The target was a GYD domain-containing protein from Bacteria candidate phyla.

Target sequence: MIFVSTLEIIPGNTDKALELVKKVVPPEDIKILHFLQMFGKPDFYLIFEAPNEEKAMDFILEFSPFLESSTQLGVPVEEL

Starting antibody Fv, numbered sequentially along each chain: VH: QVQLQQSGPELVRPGASVKMSCKASGYGSSHFVMHWVKQRPGQALEWIGMIVSLSDFDTLNQKFRGKATLNVDKSSNTAYMQLSSLTSEDSAVYYCARQIDSKLYWGQGTTLTVSS VL: DIQMTQSPASLSASVGETVTITCRASENINKYLTWYQQKQGKSPQLLVYNANNLAEGVPSRFSGSGSGTQFSLKINSLQPEDFGGYFCQHYYIDPWTFGGGTKLEVK

Predicted starting complex, target first:
Amino acid sequence: MIFVSTLEIIPGNTDKALELVKKVVPPEDIKILHFLQMFGKPDFYLIFEAPNEEKAMDFILEFSPFLESSTQLGVPVEEL
Amino acid sequence: QVQLQQSGPELVRPGASVKMSCKASGYGSSHFVMHWVKQRPGQALEWIGMIVSLSDFDTLNQKFRGKATLNVDKSSNTAYMQLSSLTSEDSAVYYCARQIDSKLYWGQGTTLTVSS
Amino acid sequence: DIQMTQSPASLSASVGETVTITCRASENINKYLTWYQQKQGKSPQLLVYNANNLAEGVPSRFSGSGSGTQFSLKINSLQPEDFGGYFCQHYYIDPWTFGGGTKLEVK
Repeated sequence: MIFVSTLEIIPGNTDKALELVKKVVPPEDIKILHFLQMFGKPDFYLIFEAPNEEKAMDFILEFSPFLESSTQLGVPVEEL
Repeated sequence: QVQLQQSGPELVRPGASVKMSCKASGYGSSHFVMHWVKQRPGQALEWIGMIVSLSDFDTLNQKFRGKATLNVDKSSNTAYMQLSSLTSEDSAVYYCARQIDSKLYWGQGTTLTVSS
Repeated sequence: DIQMTQSPASLSASVGETVTITCRASENINKYLTWYQQKQGKSPQLLVYNANNLAEGVPSRFSGSGSGTQFSLKINSLQPEDFGGYFCQHYYIDPWTFGGGTKLEVK
């Protein structure tokens, strides 16, 4: 399953947030497809594969100390 | 359901070190953000620091630098805190708390008594 | 460090009364404030997060309000189980800090 997350730095936490983002290591069942620092908002886009919503959320919650996230399930258009 | 099980009470002598554990179980326990908090009677709670299990990223309150060390064991879903060079000021209840989004869910606490 | 000043430190009230507890932050912390209840000898329990969001299972007689530097927890129509300790905590920037607490006692 493909998930799209937006990450926004909690104001005042830029250095800690960047350090956290740079240190991220996905678990074996998560494959990062794209991880982009944006010129604008949101601060980051993260596109990744996970087996299910539960695993996707467990991964994304690792950012919660310094970033707010919003995660949505994506389905490739060719699979509709 | 978030569940945290902390290690039992500790009675130790000044100058020693102690290592406390906090095991995460239940839904979503394989990856966690764990906070540690000190509570002494009659005083405000003190945030010690936190650790991110997936990346091993950690940060400490400057007050606890050199006092506390945070670690994780991913294979057992357990966070650890070591306190060194213990004094009577370290006698307290210590909580672990798991962060899920903007919310903290607390363990039952570990009582540490440092007795001369 | 951001200092959290909580008031009152203790409060006596009767069942059915409405009470308000306040926290002031020394710096702007936006919405990043949490309220906890802690009964004697127990771990803290989440009441409100992001200043005004009620945690799951918390009775609607509890409400949080405020932003920036001034925050309040209101308890309408106190019930016997509401007596105990209350404290705020910010999670804006490290170190995260706590208010000194309020002891809510039955009169």

All structures and changes in binding described here were predicted; none was measured.

The first mutant combined VH Ser30Lys, His31Arg, Ser55Asn and Asp101Phe, and came out far behind the starting sequence in the prediction. VH His31 had rested on target Pro27 and VH Ser55 on target Lys23, while the other two positions contributed little contact. The mutant could not be placed reliably on the target, so its new contacts were unknown.

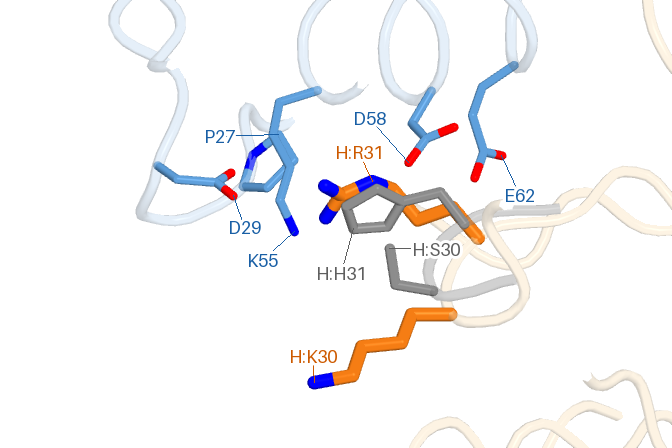
VH His31Arg and Ser30Lys near target Pro27, Asp58 and Glu62, with old side chains gray, new ones orange and target residues blue. In every panel, a dashed line is a polar contact in that particular model; the text follows the consensus of the predictions, so the two can differ.

With VH Val33Phe, VH Gln99Tyr and VL Asp94Tyr, the design underperformed badly in silico. VH Val33 had fitted against target Glu62 and Pro65, and VH Gln99 had hydrogen-bonded to the backbone of target Ser64. Aromatic rings may have crowded this spot, though no dependable model emerged to show it.

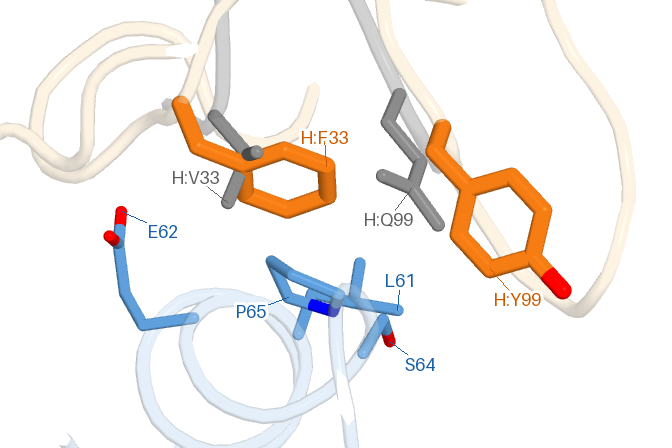
VH Val33Phe and Gln99Tyr beside target Glu62, Ser64 and Pro65.

VH Phe57Tyr, VH Asp101Pro and VL Lys31Glu together fell far behind in the prediction. VH Phe57 had lain against target Glu19, Leu20, Lys23 and Phe66, and VL Lys31 had formed a salt bridge with target Glu68. The new arrangement was uncertain, but reversing that charge would be expected to turn attraction into repulsion.

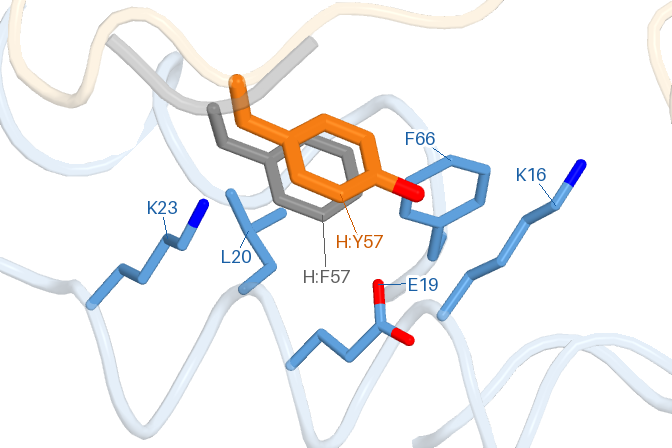
VH Phe57Tyr among target Glu19, Leu20, Lys23 and Phe66.

A mutant carrying VH Val33Ile, VH Leu54Trp and VL Tyr32Glu also underperformed heavily in silico. VH Leu54 had nestled among target Val25, Pro27, Phe59 and Glu62, and VL Tyr32 had covered target Ile10 while hydrogen-bonding to target Glu68. Added bulk and an acid facing an acid were plausible liabilities, but the binding mode was unresolved.

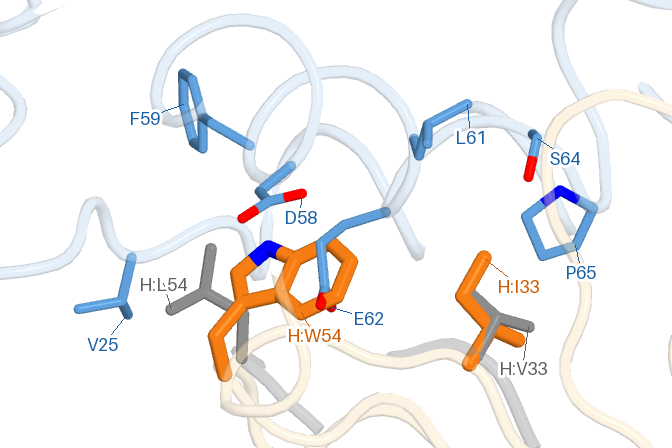
VH Leu54Trp and Val33Ile, overlaid on the parent's pose, near target Val25, Phe59, Glu62 and Pro65.

The prediction put VH Ser53Lys, VH Leu54Ile and VL Lys31Ile far behind the parent sequence. VH Ser53 had only grazed target Glu62. Isoleucine kept VH position 54 hydrophobic, but at VL position 31 it could not pair with target Glu68. That loss may have mattered, though the complex was too uncertain to tell.

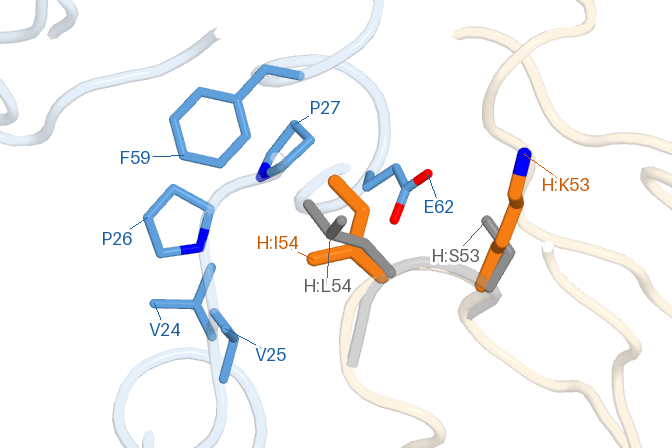
VH Leu54Ile and Ser53Lys near target Val25, Pro27, Phe59 and Glu62.

VH Leu54Phe, VH Ser55Ala and VL Ile93Leu came out behind in the prediction, by a smaller margin. The replacements put a ring where leucine had fitted, removed a hydroxyl beside target Lys23 and reshaped the side chain on target Gly12. With no trustworthy placement, the contacts did not explain the decline.

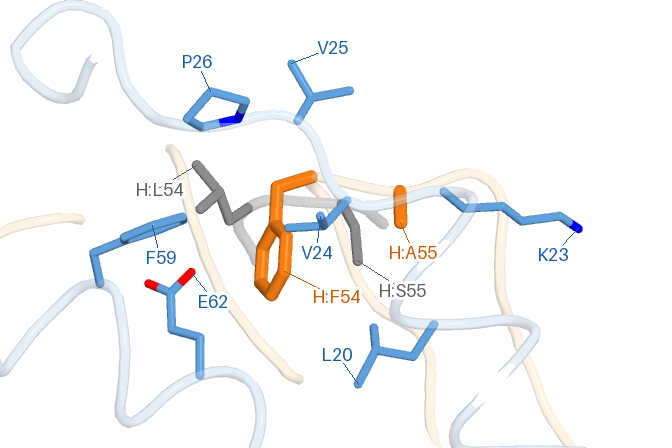
VH Leu54Phe and Ser55Ala near target Lys23, Val25, Phe59 and Glu62.

Combining VH Ser30Ile, Leu54Glu and Ser55Ala gave a mutant that underperformed by a wide margin in silico. A carboxylate at VH position 54 would have faced hydrophobic residues and target Glu62, probably a poor match, although the modelling settled on no clear orientation.

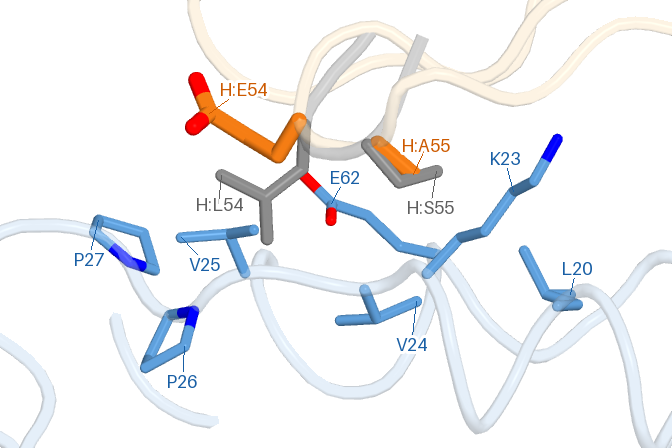
VH Leu54Glu and Ser55Ala near target Lys23, Val25, Pro27 and Glu62.

VH Tyr27Met, Phe57Lys and Asp101Asn left the design far behind in the prediction. Gone were the rings that had met target Glu54, from VH position 27, and target Leu20 and Phe66, from VH position 57. Lysine seemed ill suited to the latter patch, with target Lys16 and Lys23 nearby, but its contacts could not be established.

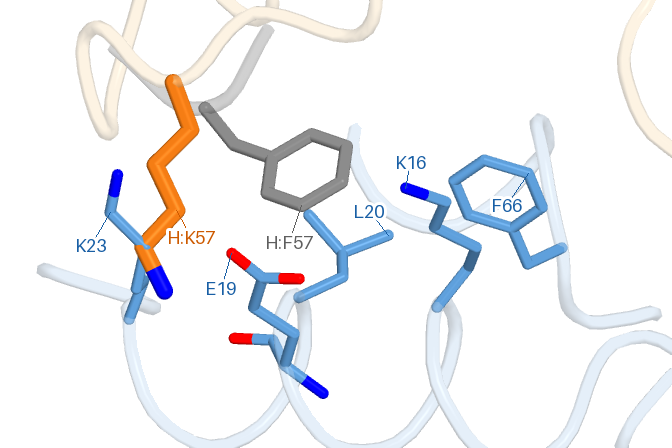
VH Phe57Lys, overlaid on the parent's pose, among target Lys16, Leu20, Lys23 and Phe66.

In silico, VH His31Lys, Phe57Trp and Gln99Tyr greatly underperformed the parent sequence. Tryptophan enlarged the ring facing target Leu20 and Phe66, and tyrosine again displaced the amide that had bonded to target Ser64. Either might have spoiled the fit; no convincing complex was obtained.

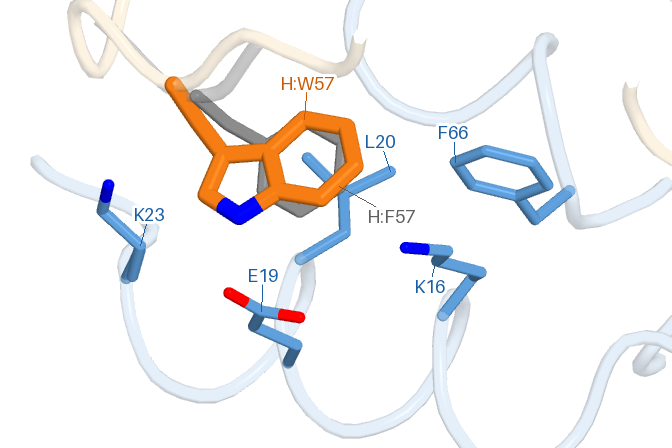
VH Phe57Trp, overlaid on the parent's pose, among target Glu19, Leu20, Lys23 and Phe66.

The mutant with VH Gly28Asn, Phe32Leu and Gln99Glu came out far behind in the prediction. VH Phe32 had bonded to target Glu62 through its backbone, which leucine could in principle preserve. Glutamate, however, lacks glutamine's hydrogen-bond donor, a possible problem beside target Ser64 that the unreliable model could not confirm.

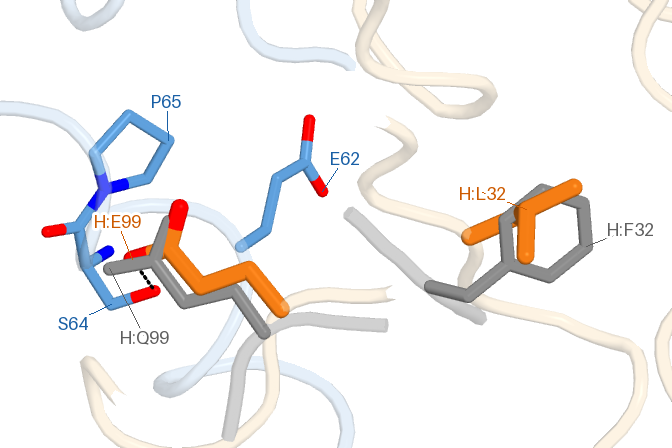
VH Gln99Glu and Phe32Leu beside target Glu62, Ser64 and Pro65.

VH His31Arg, VH Ser55Asn and VL Tyr91Arg together outperformed the parent sequence in silico and were carried forward. VH Arg31 kept histidine's contact with target Pro27, reached target Asp58 and formed a salt bridge with target Glu62, suggesting that a long, basic side chain suited this acidic patch. VH Asn55 added a hydrogen bond to the backbone of target Lys23, whereas VL Arg91 only brushed target Ser64. Both VH replacements had appeared in the first mutant, so the accompanying changes evidently mattered.

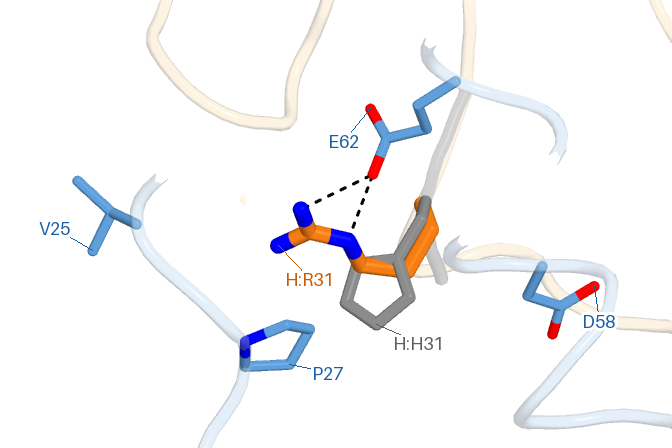
VH His31Arg beside target Pro27, Asp58 and Glu62.

On this new parent sequence, VH Gly28Gln, VH Arg31Tyr, VH Phe57Asn and VL Asp94Ile came out far behind in the prediction. VH Tyr31 still touched target Pro27 and Glu62 but could form no salt bridge. VH Asn57 hydrogen-bonded to target Glu19 while giving up the packing on target Phe66, and VL Ile94 lost the salt bridge that aspartate made to target Lys16 in this parent. The two VH losses were plausible causes, though neither was isolated.

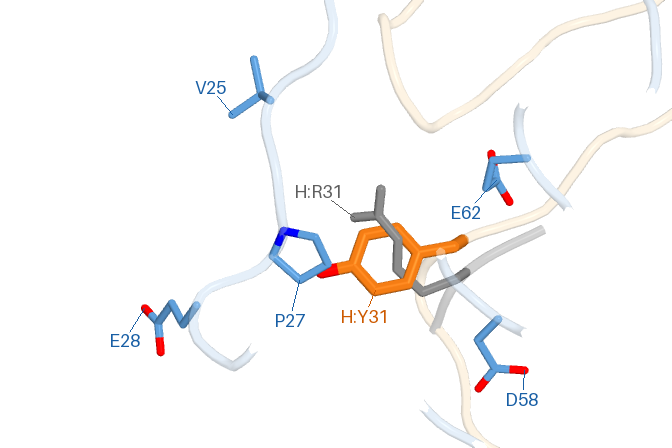
VH Arg31Tyr beside target Pro27, Asp58 and Glu62.

VH Gly28Ser, VH Asp101Phe and VL Ile93Ser came out ahead in the prediction, giving the next parent sequence. Where aspartate had met only target Leu61, VH Phe101 spread across target Met57, Ile60 and Leu61, and its backbone hydrogen-bonded to target Ser64. Covering this hydrophobic helix face probably helped, although the same replacement had not rescued the first mutant. VH Ser28 gained a hydrogen bond to target Asp58, and VL Ser93 stayed against target Gly12.

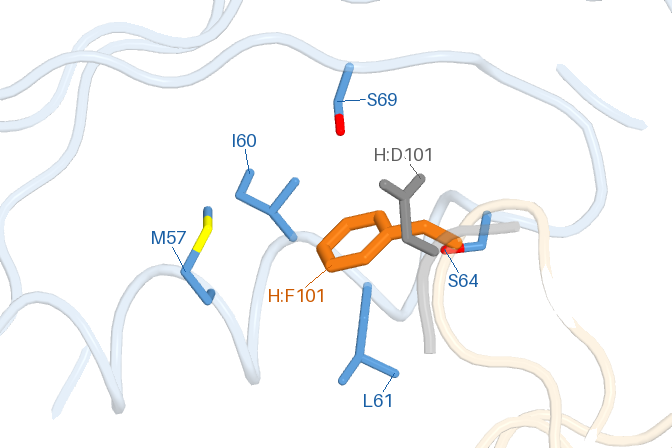
VH Asp101Phe beside target Met57, Ile60, Leu61 and Ser64.

A mutant with VH Val52Ile, VH Phe101Asn and VL Arg91Tyr underperformed in silico. VH Asn101 retained only target Leu61, losing the broader packing and the backbone hydrogen bond, which supported the case for a large hydrophobic residue there. VH Ile52 gained contact with target Leu20 and Pro65, apparently too little compensation, while VL position 91 touched the target only lightly with either residue.

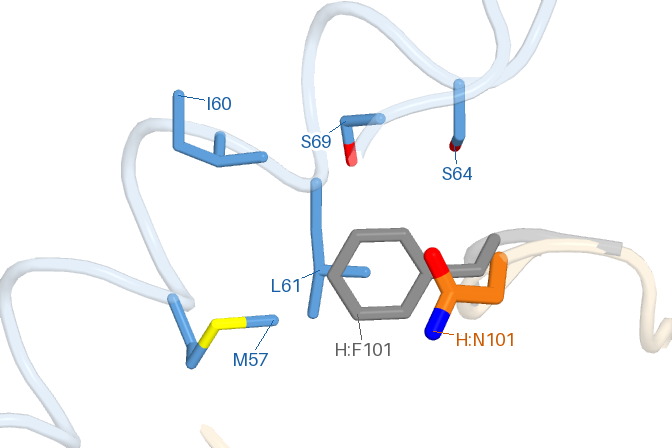
VH Phe101Asn beside target Met57, Ile60, Leu61 and Ser64.

VH Met50Ile, Val52Ile and Leu54Asn, together with VL Ser93Lys, came out about level in the prediction and were not kept. VH Ile50 and Ile52 picked up target Phe66 and Leu20, respectively. VH Asn54 traded packing on target Pro27 and Glu62 for a hydrogen bond to the backbone of target Val25. Gains and losses may have cancelled, and VH position 54 evidently could accept a small polar residue.

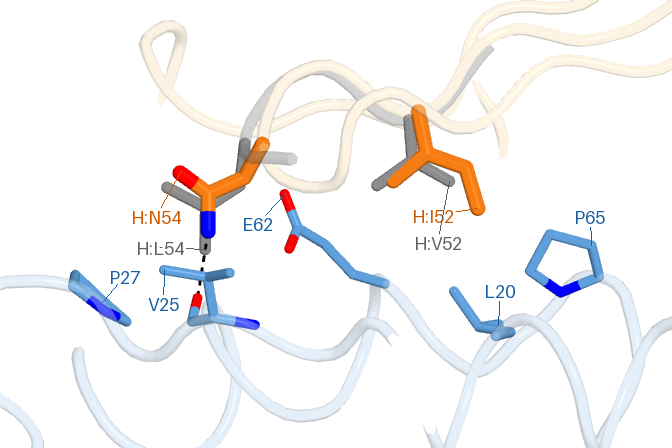
VH Leu54Asn and Val52Ile near target Leu20, Val25, Pro27 and Glu62.

Three neighbouring replacements, VL Arg91Gln, Tyr92His and Ser93Asp, put the design behind in the prediction. VL His92 kept the backbone hydrogen bond to target Asn13 and added a bond to the backbone of target Pro11, but no longer covered target Gly12. VL Gln91 lost arginine's glancing contacts with target Asn13, Ser64 and Glu68. A more negative loop near target Glu68 may have been unfavorable, but these modest changes offered no firm explanation.

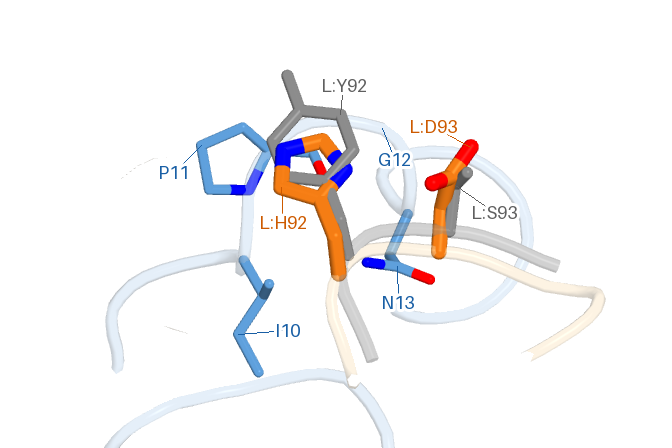
VL Tyr92His and Ser93Asp along target Ile10, Pro11, Gly12 and Asn13.

The mutant bearing VH Leu54Thr, Ser102Asn and Leu104Tyr with VL Asp94Ile outperformed the parent sequence in silico and was retained. VH Thr54 gave up target Pro27 but hydrogen-bonded to target Glu62 while still packing against it. VL Ile94 lay against target Lys16 and Phe66, where this parent's aspartate had made only faint contact; its earlier appearance in a poor mutant had come with different partners. VH Asn102 skimmed target Glu68, and VH Tyr104 made no steady contact. Elsewhere, VL Arg91 bonded to the backbone of target Ser64 and VL Trp96 met target Pro65, so the gain could not be assigned to one replacement.

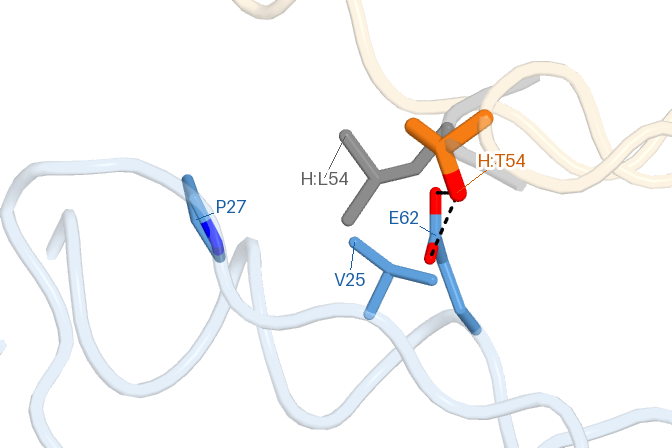
VH Leu54Thr beside target Val25, Pro27 and Glu62.

That mutant was the best design overall, far ahead of the start in the prediction and with a confidently modelled interface. It carried VH Gly28Ser, His31Arg, Leu54Thr, Ser55Asn, Asp101Phe, Ser102Asn and Leu104Tyr, and VL Tyr91Arg, Ile93Ser and Asp94Ile.

Its sequence was: VH: QVQLQQSGPELVRPGASVKMSCKASGYSSSRFVMHWVKQRPGQALEWIGMIVSTNDFDTLNQKFRGKATLNVDKSSNTAYMQLSSLTSEDSAVYYCARQIFNKYYWGQGTTLTVSS VL: DIQMTQSPASLSASVGETVTITCRASENINKYLTWYQQKQGKSPQLLVYNANNLAEGVPSRFSGSGSGTQFSLKINSLQPEDFGGYFCQHRYSIPWTFGGGTKLEVK

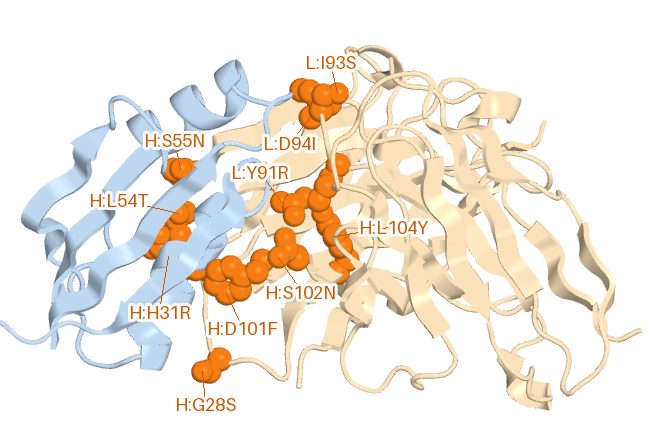
The whole final complex, with the target pale blue, the binder pale orange and side chains that differ from the start as orange spheres.

The predictions favored a binder that paired the target's acidic residues with bases and hydrogen-bond donors while covering the hydrophobic patches beside them. Target Glu62 was best served by arginine at VH 31 and a small hydroxyl-bearing residue at VH 54, and target Glu68 by VL Lys31 and Tyr32. Phenylalanine at VH 101 suited target Met57, Ile60 and Leu61. VH Phe57, VH Met50 and VL Ile94 supplied nonpolar cover around target Phe66, and compact VH Val33 sat against target Pro65. VH Gln99 and VL Arg91 bonded to the backbone of target Ser64, while VL Tyr92 lay along the target's Pro11–Asn13 loop.

The predictions disfavored mutants that placed acids opposite target Glu62 or Glu68, enlarged VH Val33, put aromatic rings at VH 54, or replaced VH Phe57, VH Gln99 or VL Lys31. Because every mutant combined several replacements, and many gave no reliable complex, these preferences remained inferences from combinations.